# Shaping an antibody against a Streptomyces Fic family toxin

The target is the toxin component of a Fic family toxin-antitoxin system from Streptomyces.

Target sequence, possibly a single domain: MTHHLDLSQLLWTAEQVPGDPQADDLGVLIAGSARTQARACNHEVYGSVPLKAAALMQTLALLAPLERSNKAFAFASARAFMKANGLRLQPPPDELRKVLASIAPGAAGVRALSEHLHRWAQR

Starting antibody Fv, with heavy (H:) and light (L:) chains each numbered sequentially: VH: QVQLVQSGAEVKKPGASVKVSCKGSGYDSDIYSIHWVRQAPGQRLEWIGEIDNLFPYDKYNQKFKGRVTLTVDISASTAYMELSSLRSEDTAVYYCARKEGPGRLSIWGQGTLVTVSS VL: DVVMTQSPLSLPVTPGEPASISCRSSQSFSSSYRLRRLNWYLQKPGQSPQLLIYGASNRASGVPDRFSGSGSGTDFTLKISRVEAEDVGVYYCMQGLEYPYTFGQGTKVEIK

Modelled complex:
């Protein structure tokens, strides 16, 4: 059973990131959470924990629901999602910075991000 | 456990600069900011600024803007505070601290005494 | 800047007696978001500050039950139900609501 993050868990996560940002757009937080639960044609759209976490991370990084620190928040949220599902993310710091910098409109999509999360995950 | 270890005491003349280091043990992929706070003899704690270790995000107390530069060396797990154009009133113990929650400075370095005297 | 005003500034106490420290803010902490940014620190002689209470009322890890925080709006209180010798030091309230972060003047607690 996959555990998903709700709005209150995402807001709590936002309070942990640098710069003490306030949320500008709660709708994006709700949308990110809903994306991890997406179903179509009687199956889950994002079929693995790393893929669901990548979908959440991409949504938050691109739609930027906080007044600042959105990429840090996107990673913190993906980390929280993975942790809720029994996995700890331990990326090398330099690699994390590069991957977060690469998230942009028209860049590699959710699958590519999920491969990074899968590689960084530990039981 | 996370620890912050700062560089040793410094004695400087007015007009000089000082650079204090703050080395963290347990620096990893976690996202956090390093804050700098000082305490002049017999005075209250005074916030200097913050810097984020993943993004070039920094905030300074306007009192120090133009004289303070905050930097981070991620590979060395070390944050730095440089204060220039030193005056005698800059004599203080300088602390680094790690934020671990909303507006909450949870982990503090041991402090670095900077003495500015002619 | 948000001004944090403590009283008393000096608090000599008899061991085993209660102690109470007040902190007043120039701005209100009238929501749970704002309250989470009201903190108390203890600086023991010769040491760096240590987090004592966060979010106005939550004890930090390892802080004894004799310490408690309360308050809302602009007025906050730190209480020590029975002061012990290791409680001596300077207590600071602190706001993490707006930049720059600001501290109260400090309350020096000492054994009389």
């Amino acid at each position: 059973m996959t555990h998903h993050l709700d709005l209150s868990q995402l807001l709590w996560t936002a309070e942990q990131v640098p710069g003490d940002p306030q949320a500008d757009d709660l709708g994006v937080l709700i949308a990110g959470s809903a994306r991890t639960q997406a179903r179509a044609c009687n199956h889950e759209v994002y079929g693995s924990v790393p893929l669901k976490a990548a979908a959440l991370m991409q949504t938050l990084a691109l739609l930027a629901p906080l007044e600042r620190s959105n990429k840090a928040f996107a990673f913190a949220s993906a980390r929280a999602f993975m942790k809720a599902n029994g996995l700890r993310l331990q990326p090398p710091p330099d690699e994390l910075r590069k991957v977060l910098a690469s998230i942009a409109p028209g860049a590699a999509g959710v699958r590519a991000l999920s491969e990074h999360l899968h590689r960084w995950a530990q039981r | 456990q996370v620890q912050l270890v700062q560089s040793g005491a410094e004695v400087k003349k007015p007009g000089a600069s000082v650079k204090v280091s703050c080395k963290g043990s347990g620096y990893d992929s976690d996202i956090y900011s390093i804050h700098w706070v000082r305490q002049a003899p017999g005075q209250r704690l005074e916030w200097i600024g913050e810097i984020d270790n993943l993004f070039p995000y920094d905030k300074y107390n306007q009192k120090f803007k133009g004289r303070v530069t905050l930097t981070v060396d991620i590979s060395a797990s070390t944050a730095y505070m440089e204060l220039s154009s030193l005056r005698s009133e800059d004599t203080a113990v300088y602390y680094c601290a790690r934020k671990e929650g909303p507006g909450r400075l949870s982990i503090w370095g041991q402090g670095t005494l900077v003495t500015v005297s002619s | 800047d948000v001004v944090m005003t403590q009283s008393p500034l000096s608090l000599p106490v008899t061991p085993g007696e209660p102690a109470s420290i007040s902190c007043r803010s120039s701005q209100s902490f009238s929501s749970s978001y704002r309250l989470r940014r009201l903190n108390w620190y203890l600086q023991k002689p010769g040491q760096s500050p240590q987090l004592l209470i966060y979010g106005a009322s939550n004890r930090a890890s390892g802080v004894p039950d004799r310490f408690s925080g309360s308050g809302s709006g602009t007025d906050f209180t730190l209480k020590i139900s029975r002061v012990e010798a290791e409680d001596v030091g300077v207590y600071y309230c602190m706001q993490g609501l707006e930049y720059p972060y600001t501290f109260g003047q400090g309350t020096k607690v000492e054994i009389k």

Nothing here was measured in an experiment; all structures and binding effects are computational predictions.

## The target's Asp20 loop and nearby helices

H:Asp30 forms a salt bridge with target Arg79 (target residues carry no prefix). What happens when H:p.Asp30Trp trades its charge for a large ring?

Result: Computed binding holds level, and aspartate stays. Tryptophan gives up the salt bridge but lies against Phe75, Pro91, Pro93 and Leu96, so hydrophobic contact may roughly repay the lost charge pair.

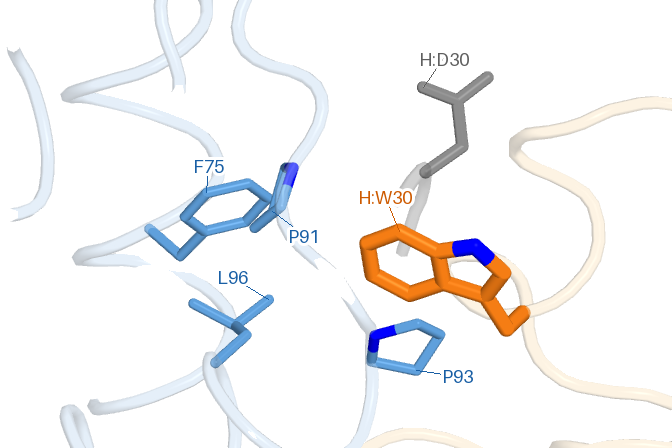
H:p.Asp30Trp, with the old binder overlaid on the new pose, shows the old side chain in gray, the new in orange, and target Phe75, Pro91, Pro93 and Leu96 in blue. Dashes in these pictures mark polar contacts in a single prediction; some don't hold up in repeat predictions, and the text doesn't count them.

L:Arg37 only grazes Glu15. How does the shorter, mostly neutral side chain of L:p.Arg37His fare?

Result: Computed binding goes down sharply, and the mutant is dropped. Histidine touches Asp20, but probably lacks the charge and reach that suit this acidic patch.

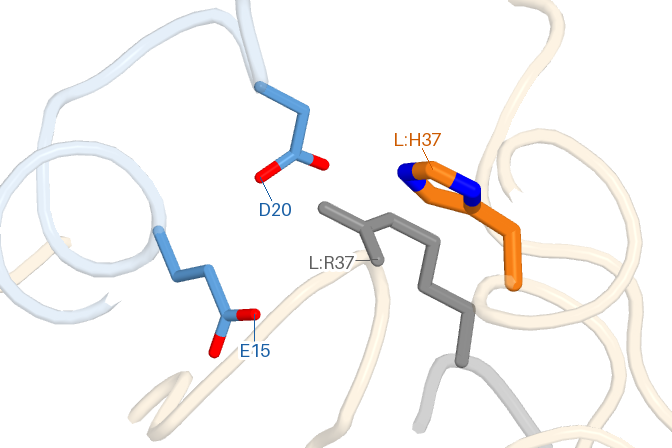
L:p.Arg37His beside target Glu15 and Asp20.

H:Phe55 rests against Lys71, Ala72 and Leu100. What does a flexible, charged replacement, H:p.Phe55Lys, do?

Result: There is little change in computed binding, so phenylalanine remains. Lysine finds no lasting contact, which suggests that the ring adds little overall despite touching the target.

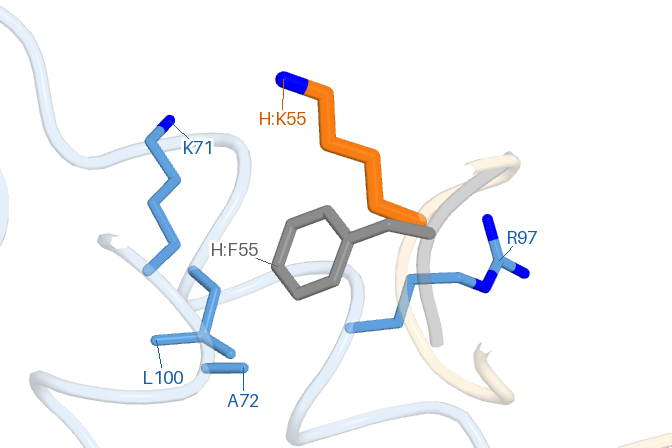
H:p.Phe55Lys with target Lys71, Ala72, Arg97 and Leu100.

H:Lys99 pairs with Asp20 and hydrogen-bonds to the Val17 backbone. What comes of H:p.Lys99Arg, which keeps the charge?

Result: Computed binding goes up, making this the best design so far. Arginine retains both interactions and adds hydrogen bonds to the backbone of Glu15 and Gln16. Its broad guanidinium group can serve several carbonyls at once, a likely source of the gain. L:Arg37 also picks up a salt bridge to Asp20.

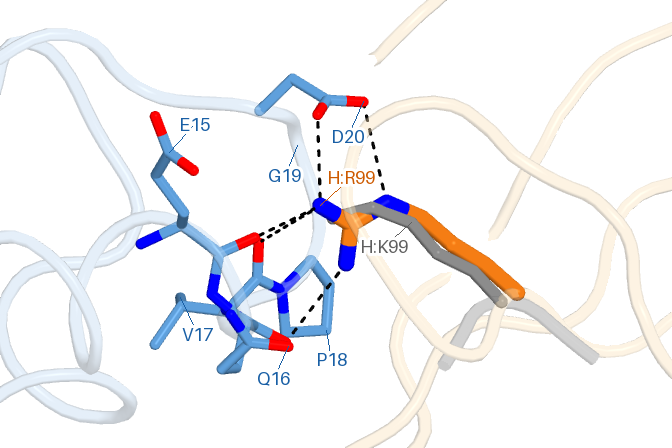
H:p.Lys99Arg along the target stretch from Glu15 to Asp20.

## CDR-L1 and CDR-H1

L:Tyr33 now contacts both Glu15 and Gln22. How does a smaller ring, L:p.Tyr33His, compare?

Result: Computed binding goes down, and tyrosine is kept. Histidine holds on to Gln22 alone, while H:Gly103 and L:Tyr101 lose hydrogen bonds to Asp20. The cost may lie in this wider loosening around the target loop.

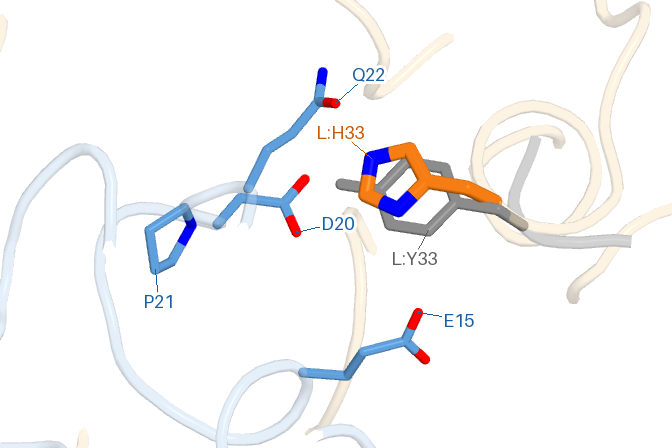
L:p.Tyr33His near target Glu15, Asp20, Pro21 and Gln22.

H:Asp28 has no stable partner on the target. Does removing its charge with H:p.Asp28Gln matter?

Result: Computed binding is essentially unchanged, and the replacement is not adopted. Glutamine finds no partner either. The bond from L:Tyr101 to Asp20 disappears here too, so that bond alone seems dispensable.

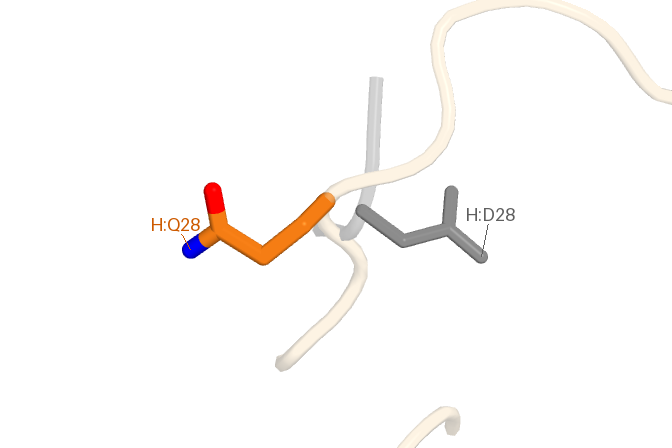
H:p.Asp28Gln, with no target residue near enough to draw.

In the best design so far, L:Arg37 forms salt bridges with Glu15 and Asp20. What follows when L:p.Arg37Glu reverses its charge?

Result: Computed binding goes down steeply, so arginine stays. Glutamate merely brushes Asp20 and Gln22, and the acidic surface probably repels it. Together with the histidine mutant, this points to a need for a long, positive side chain.

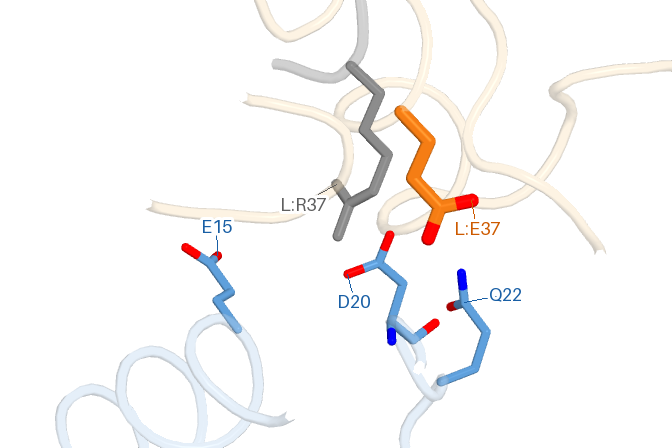
L:p.Arg37Glu with target Glu15, Asp20 and Gln22.

H:Ser29 lightly touches Arg79, Gln90 and Pro91. What does the added bulk of H:p.Ser29Trp bring?

Result: Computed binding goes down, and serine is retained. Tryptophan makes no consistent contact, the antibody shifts, and H:Ile31 comes away from Pro18, Ala72 and Phe75. The ring may be too large for the previous arrangement.

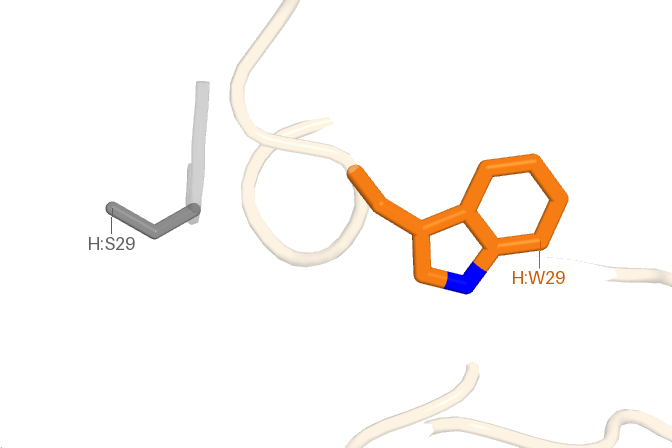
H:p.Ser29Trp, with the old binder overlaid on the new pose and no target residue close enough to show.

## The stretch from Glu15 to Asp20

H:Pro102, in CDR-H3, sits against Glu15. What is the effect of freeing its backbone with H:p.Pro102Leu?

Result: Computed binding goes down by a wide margin, and proline stays. Leucine still meets Glu15 and adds a backbone hydrogen bond to Asp20, but the pose moves, and H:Ile31 and H:Ser33 both lose Pro18. Proline's rigidity plausibly holds the loop in a shape that suits the rest of the interface.

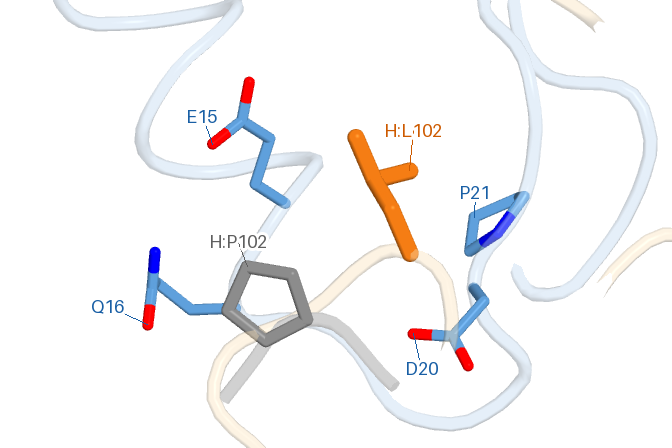
H:p.Pro102Leu beside target Glu15, Gln16, Asp20 and Pro21.

H:Asp52 lies against the nonpolar ring of Pro18. How does a hydrophobic replacement, H:p.Asp52Leu, perform?

Result: With leucine, computed binding goes down, so aspartate remains. The Pro18 contact survives, and the small gains and losses elsewhere offer no clear explanation.

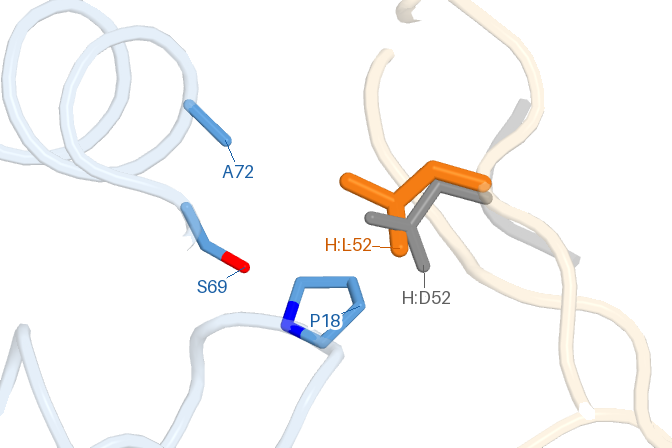
H:p.Asp52Leu with target Pro18, Ser69 and Ala72.

L:Gly96, in CDR-L3, is just within reach of Asp20. What happens when L:p.Gly96Tyr gives it a side chain?

Result: Computed binding goes down, and the mutant is set aside. Tyrosine makes only glancing contact with Asp20, while the antibody repositions and L:Arg36 loses its salt bridge to Glu15. There is probably too little room for the ring.

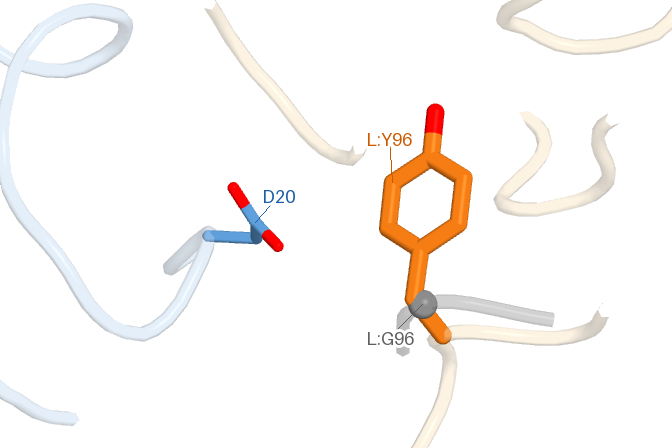
L:p.Gly96Tyr near target Asp20, with the old binder overlaid on the new pose.

## CDR-H2 and the first loop of each chain

H:Pro56, in CDR-H2, makes no regular contact with the target. What does an acid do here, in H:p.Pro56Glu?

Result: Computed binding goes up, and this mutant, which also carries H:Arg99, becomes the best design so far. Glutamate contacts Ser69 and Lys71 and hydrogen-bonds to the backbone of Asn70, Lys71 and Ala72. Exposed amides near the start of a helix suit a carboxylate, which may explain the gain. Removing proline may also let the loop adjust, since H:Leu54 gains contacts with Ala72, Arg97 and Leu100 as H:Phe55 leaves Lys71 and Leu100.

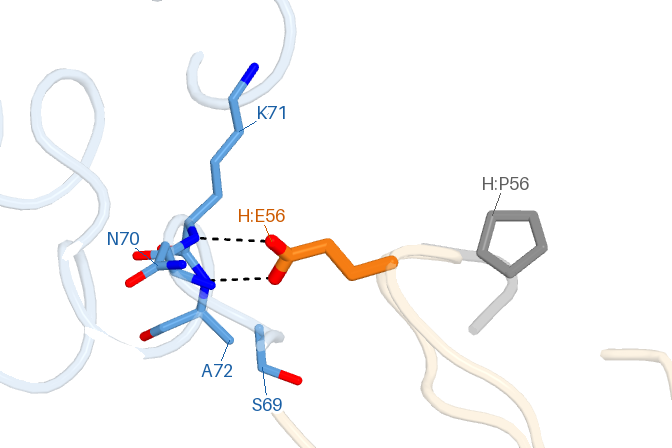
H:p.Pro56Glu with target Ser69, Asn70, Lys71 and Ala72, the old binder overlaid on the new pose.

L:Tyr33 still leans on Glu15 and Gln22. How does a positive charge, from L:p.Tyr33Arg, play out?

Result: Computed binding stays about where it was, and tyrosine is kept. Arginine touches Gln22 without pairing with Glu15. Histidine also lost Glu15, in an earlier design, so that loss alone is unlikely to explain why it fared worse.

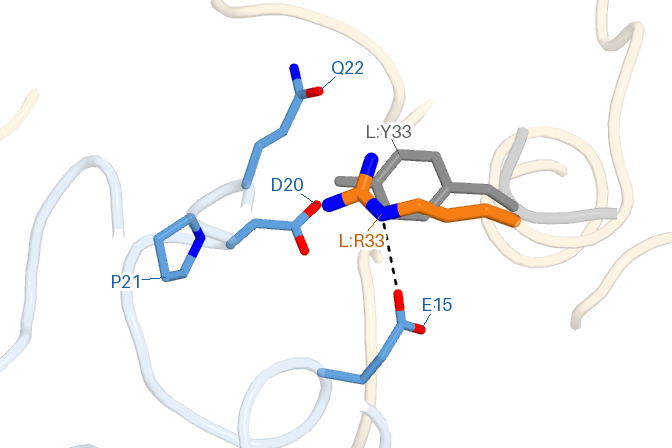
L:p.Tyr33Arg near target Glu15, Asp20, Pro21 and Gln22.

With glutamate next door, H:Phe55 now touches just Arg97. What if H:p.Phe55Gly removes its side chain altogether?

Result: Computed binding goes up, and glycine joins the best design so far. It has no steady contact of its own, but H:Ser29 gains Gln90, H:Asp30 settles against Arg79 and H:Ile31 reaches Leu96, while a few other contacts lapse. Since lysine earlier removed the ring without benefit, the gain may reflect glycine's flexibility or small size, perhaps in concert with H:Glu56.

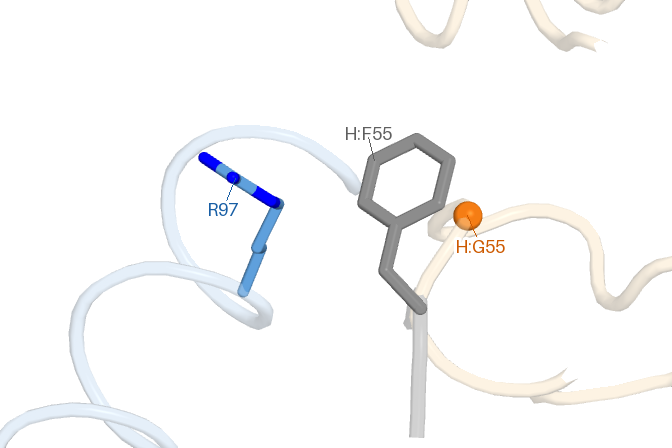
H:p.Phe55Gly beside target Arg97.

H:Ile31 nestles among Pro18, Ala72, Phe75 and Leu96. What does the same trimming do here, in H:p.Ile31Gly?

Result: This time computed binding goes down sharply, and isoleucine stays. Glycine only skims Gln16, Val17 and Pro18, and H:Leu54 loses Pro93 and Leu96. Isoleucine appears to be a hydrophobic anchor that also steadies neighboring contacts.

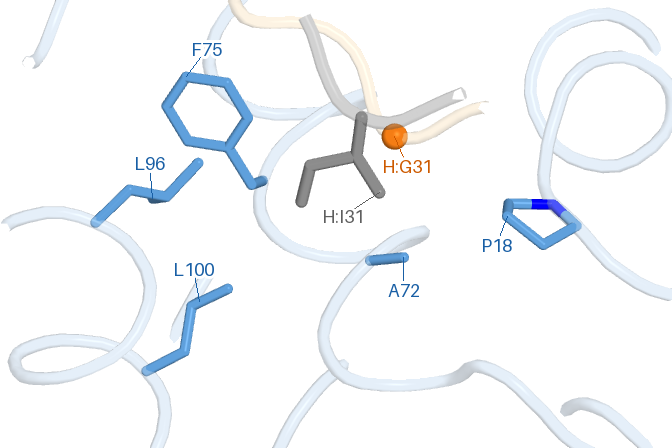
H:p.Ile31Gly with target Pro18, Ala72, Phe75, Leu96 and Leu100.

H:Ser29 now rests on Gln90 and Pro91. How does a somewhat larger polar residue, H:p.Ser29Asn, compare?

Result: Computed binding hardly moves, so serine remains. Asparagine hydrogen-bonds to Arg79 and the Leu89 backbone and touches Gln90. Those bonds may only offset the cost of shedding water, though asparagine is tolerated where the bulkier tryptophan was not.

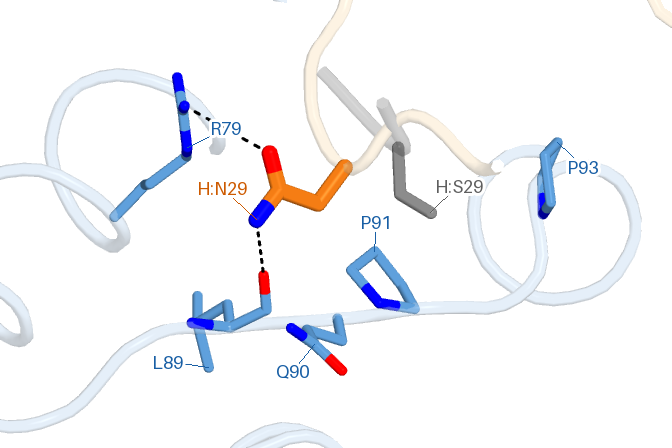
H:p.Ser29Asn among target Arg79, Leu89, Gln90, Pro91 and Pro93.

## The whole interface

The best design overall combines H:p.Phe55Gly + H:p.Pro56Glu + H:p.Lys99Arg. Its computed binding goes up greatly from the start, and its interface is predicted with confidence.

Final sequence: VH: QVQLVQSGAEVKKPGASVKVSCKGSGYDSDIYSIHWVRQAPGQRLEWIGEIDNLGEYDKYNQKFKGRVTLTVDISASTAYMELSSLRSEDTAVYYCARREGPGRLSIWGQGTLVTVSS VL: DVVMTQSPLSLPVTPGEPASISCRSSQSFSSSYRLRRLNWYLQKPGQSPQLLIYGASNRASGVPDRFSGSGSGTDFTLKISRVEAEDVGVYYCMQGLEYPYTFGQGTKVEIK

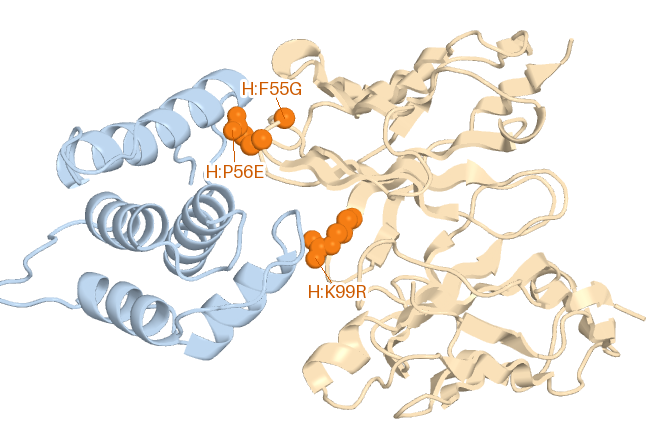
The final complex, with the target pale blue, the binder pale orange, and H:p.Phe55Gly + H:p.Pro56Glu + H:p.Lys99Arg marked by orange spheres.

The predictions favor long, positive side chains facing the target's acidic Glu15 and Asp20. L:Arg36, L:Arg37 and H:Arg99 supply the salt bridges, and H:Arg99 also grips the backbone from Glu15 to Val17. The neighboring nonpolar surface suits branched hydrophobic residues: H:Ile31 against Pro18, Ala72, Phe75 and Leu96, and H:Leu54 around Pro93 and Leu96.

In CDR-H2, the models prefer H:Gly55 followed by H:Glu56. That glutamate pairs with Arg97 in the final complex, in place of its earlier backbone bonds, so its exact role is uncertain. H:Asp28 and H:Asp30 each tolerate the one replacement tried.

The predictions argue against neutralizing or reversing L:Arg37, stripping H:Ile31 of its side chain, or putting leucine in place of H:Pro102. Less costly, but still unfavorable, are large rings at H:Ser29 or L:Gly96, leucine at H:Asp52 and histidine at L:Tyr33. Above all, they favor keeping the arginines on the acidic patch and the isoleucine seated beside it.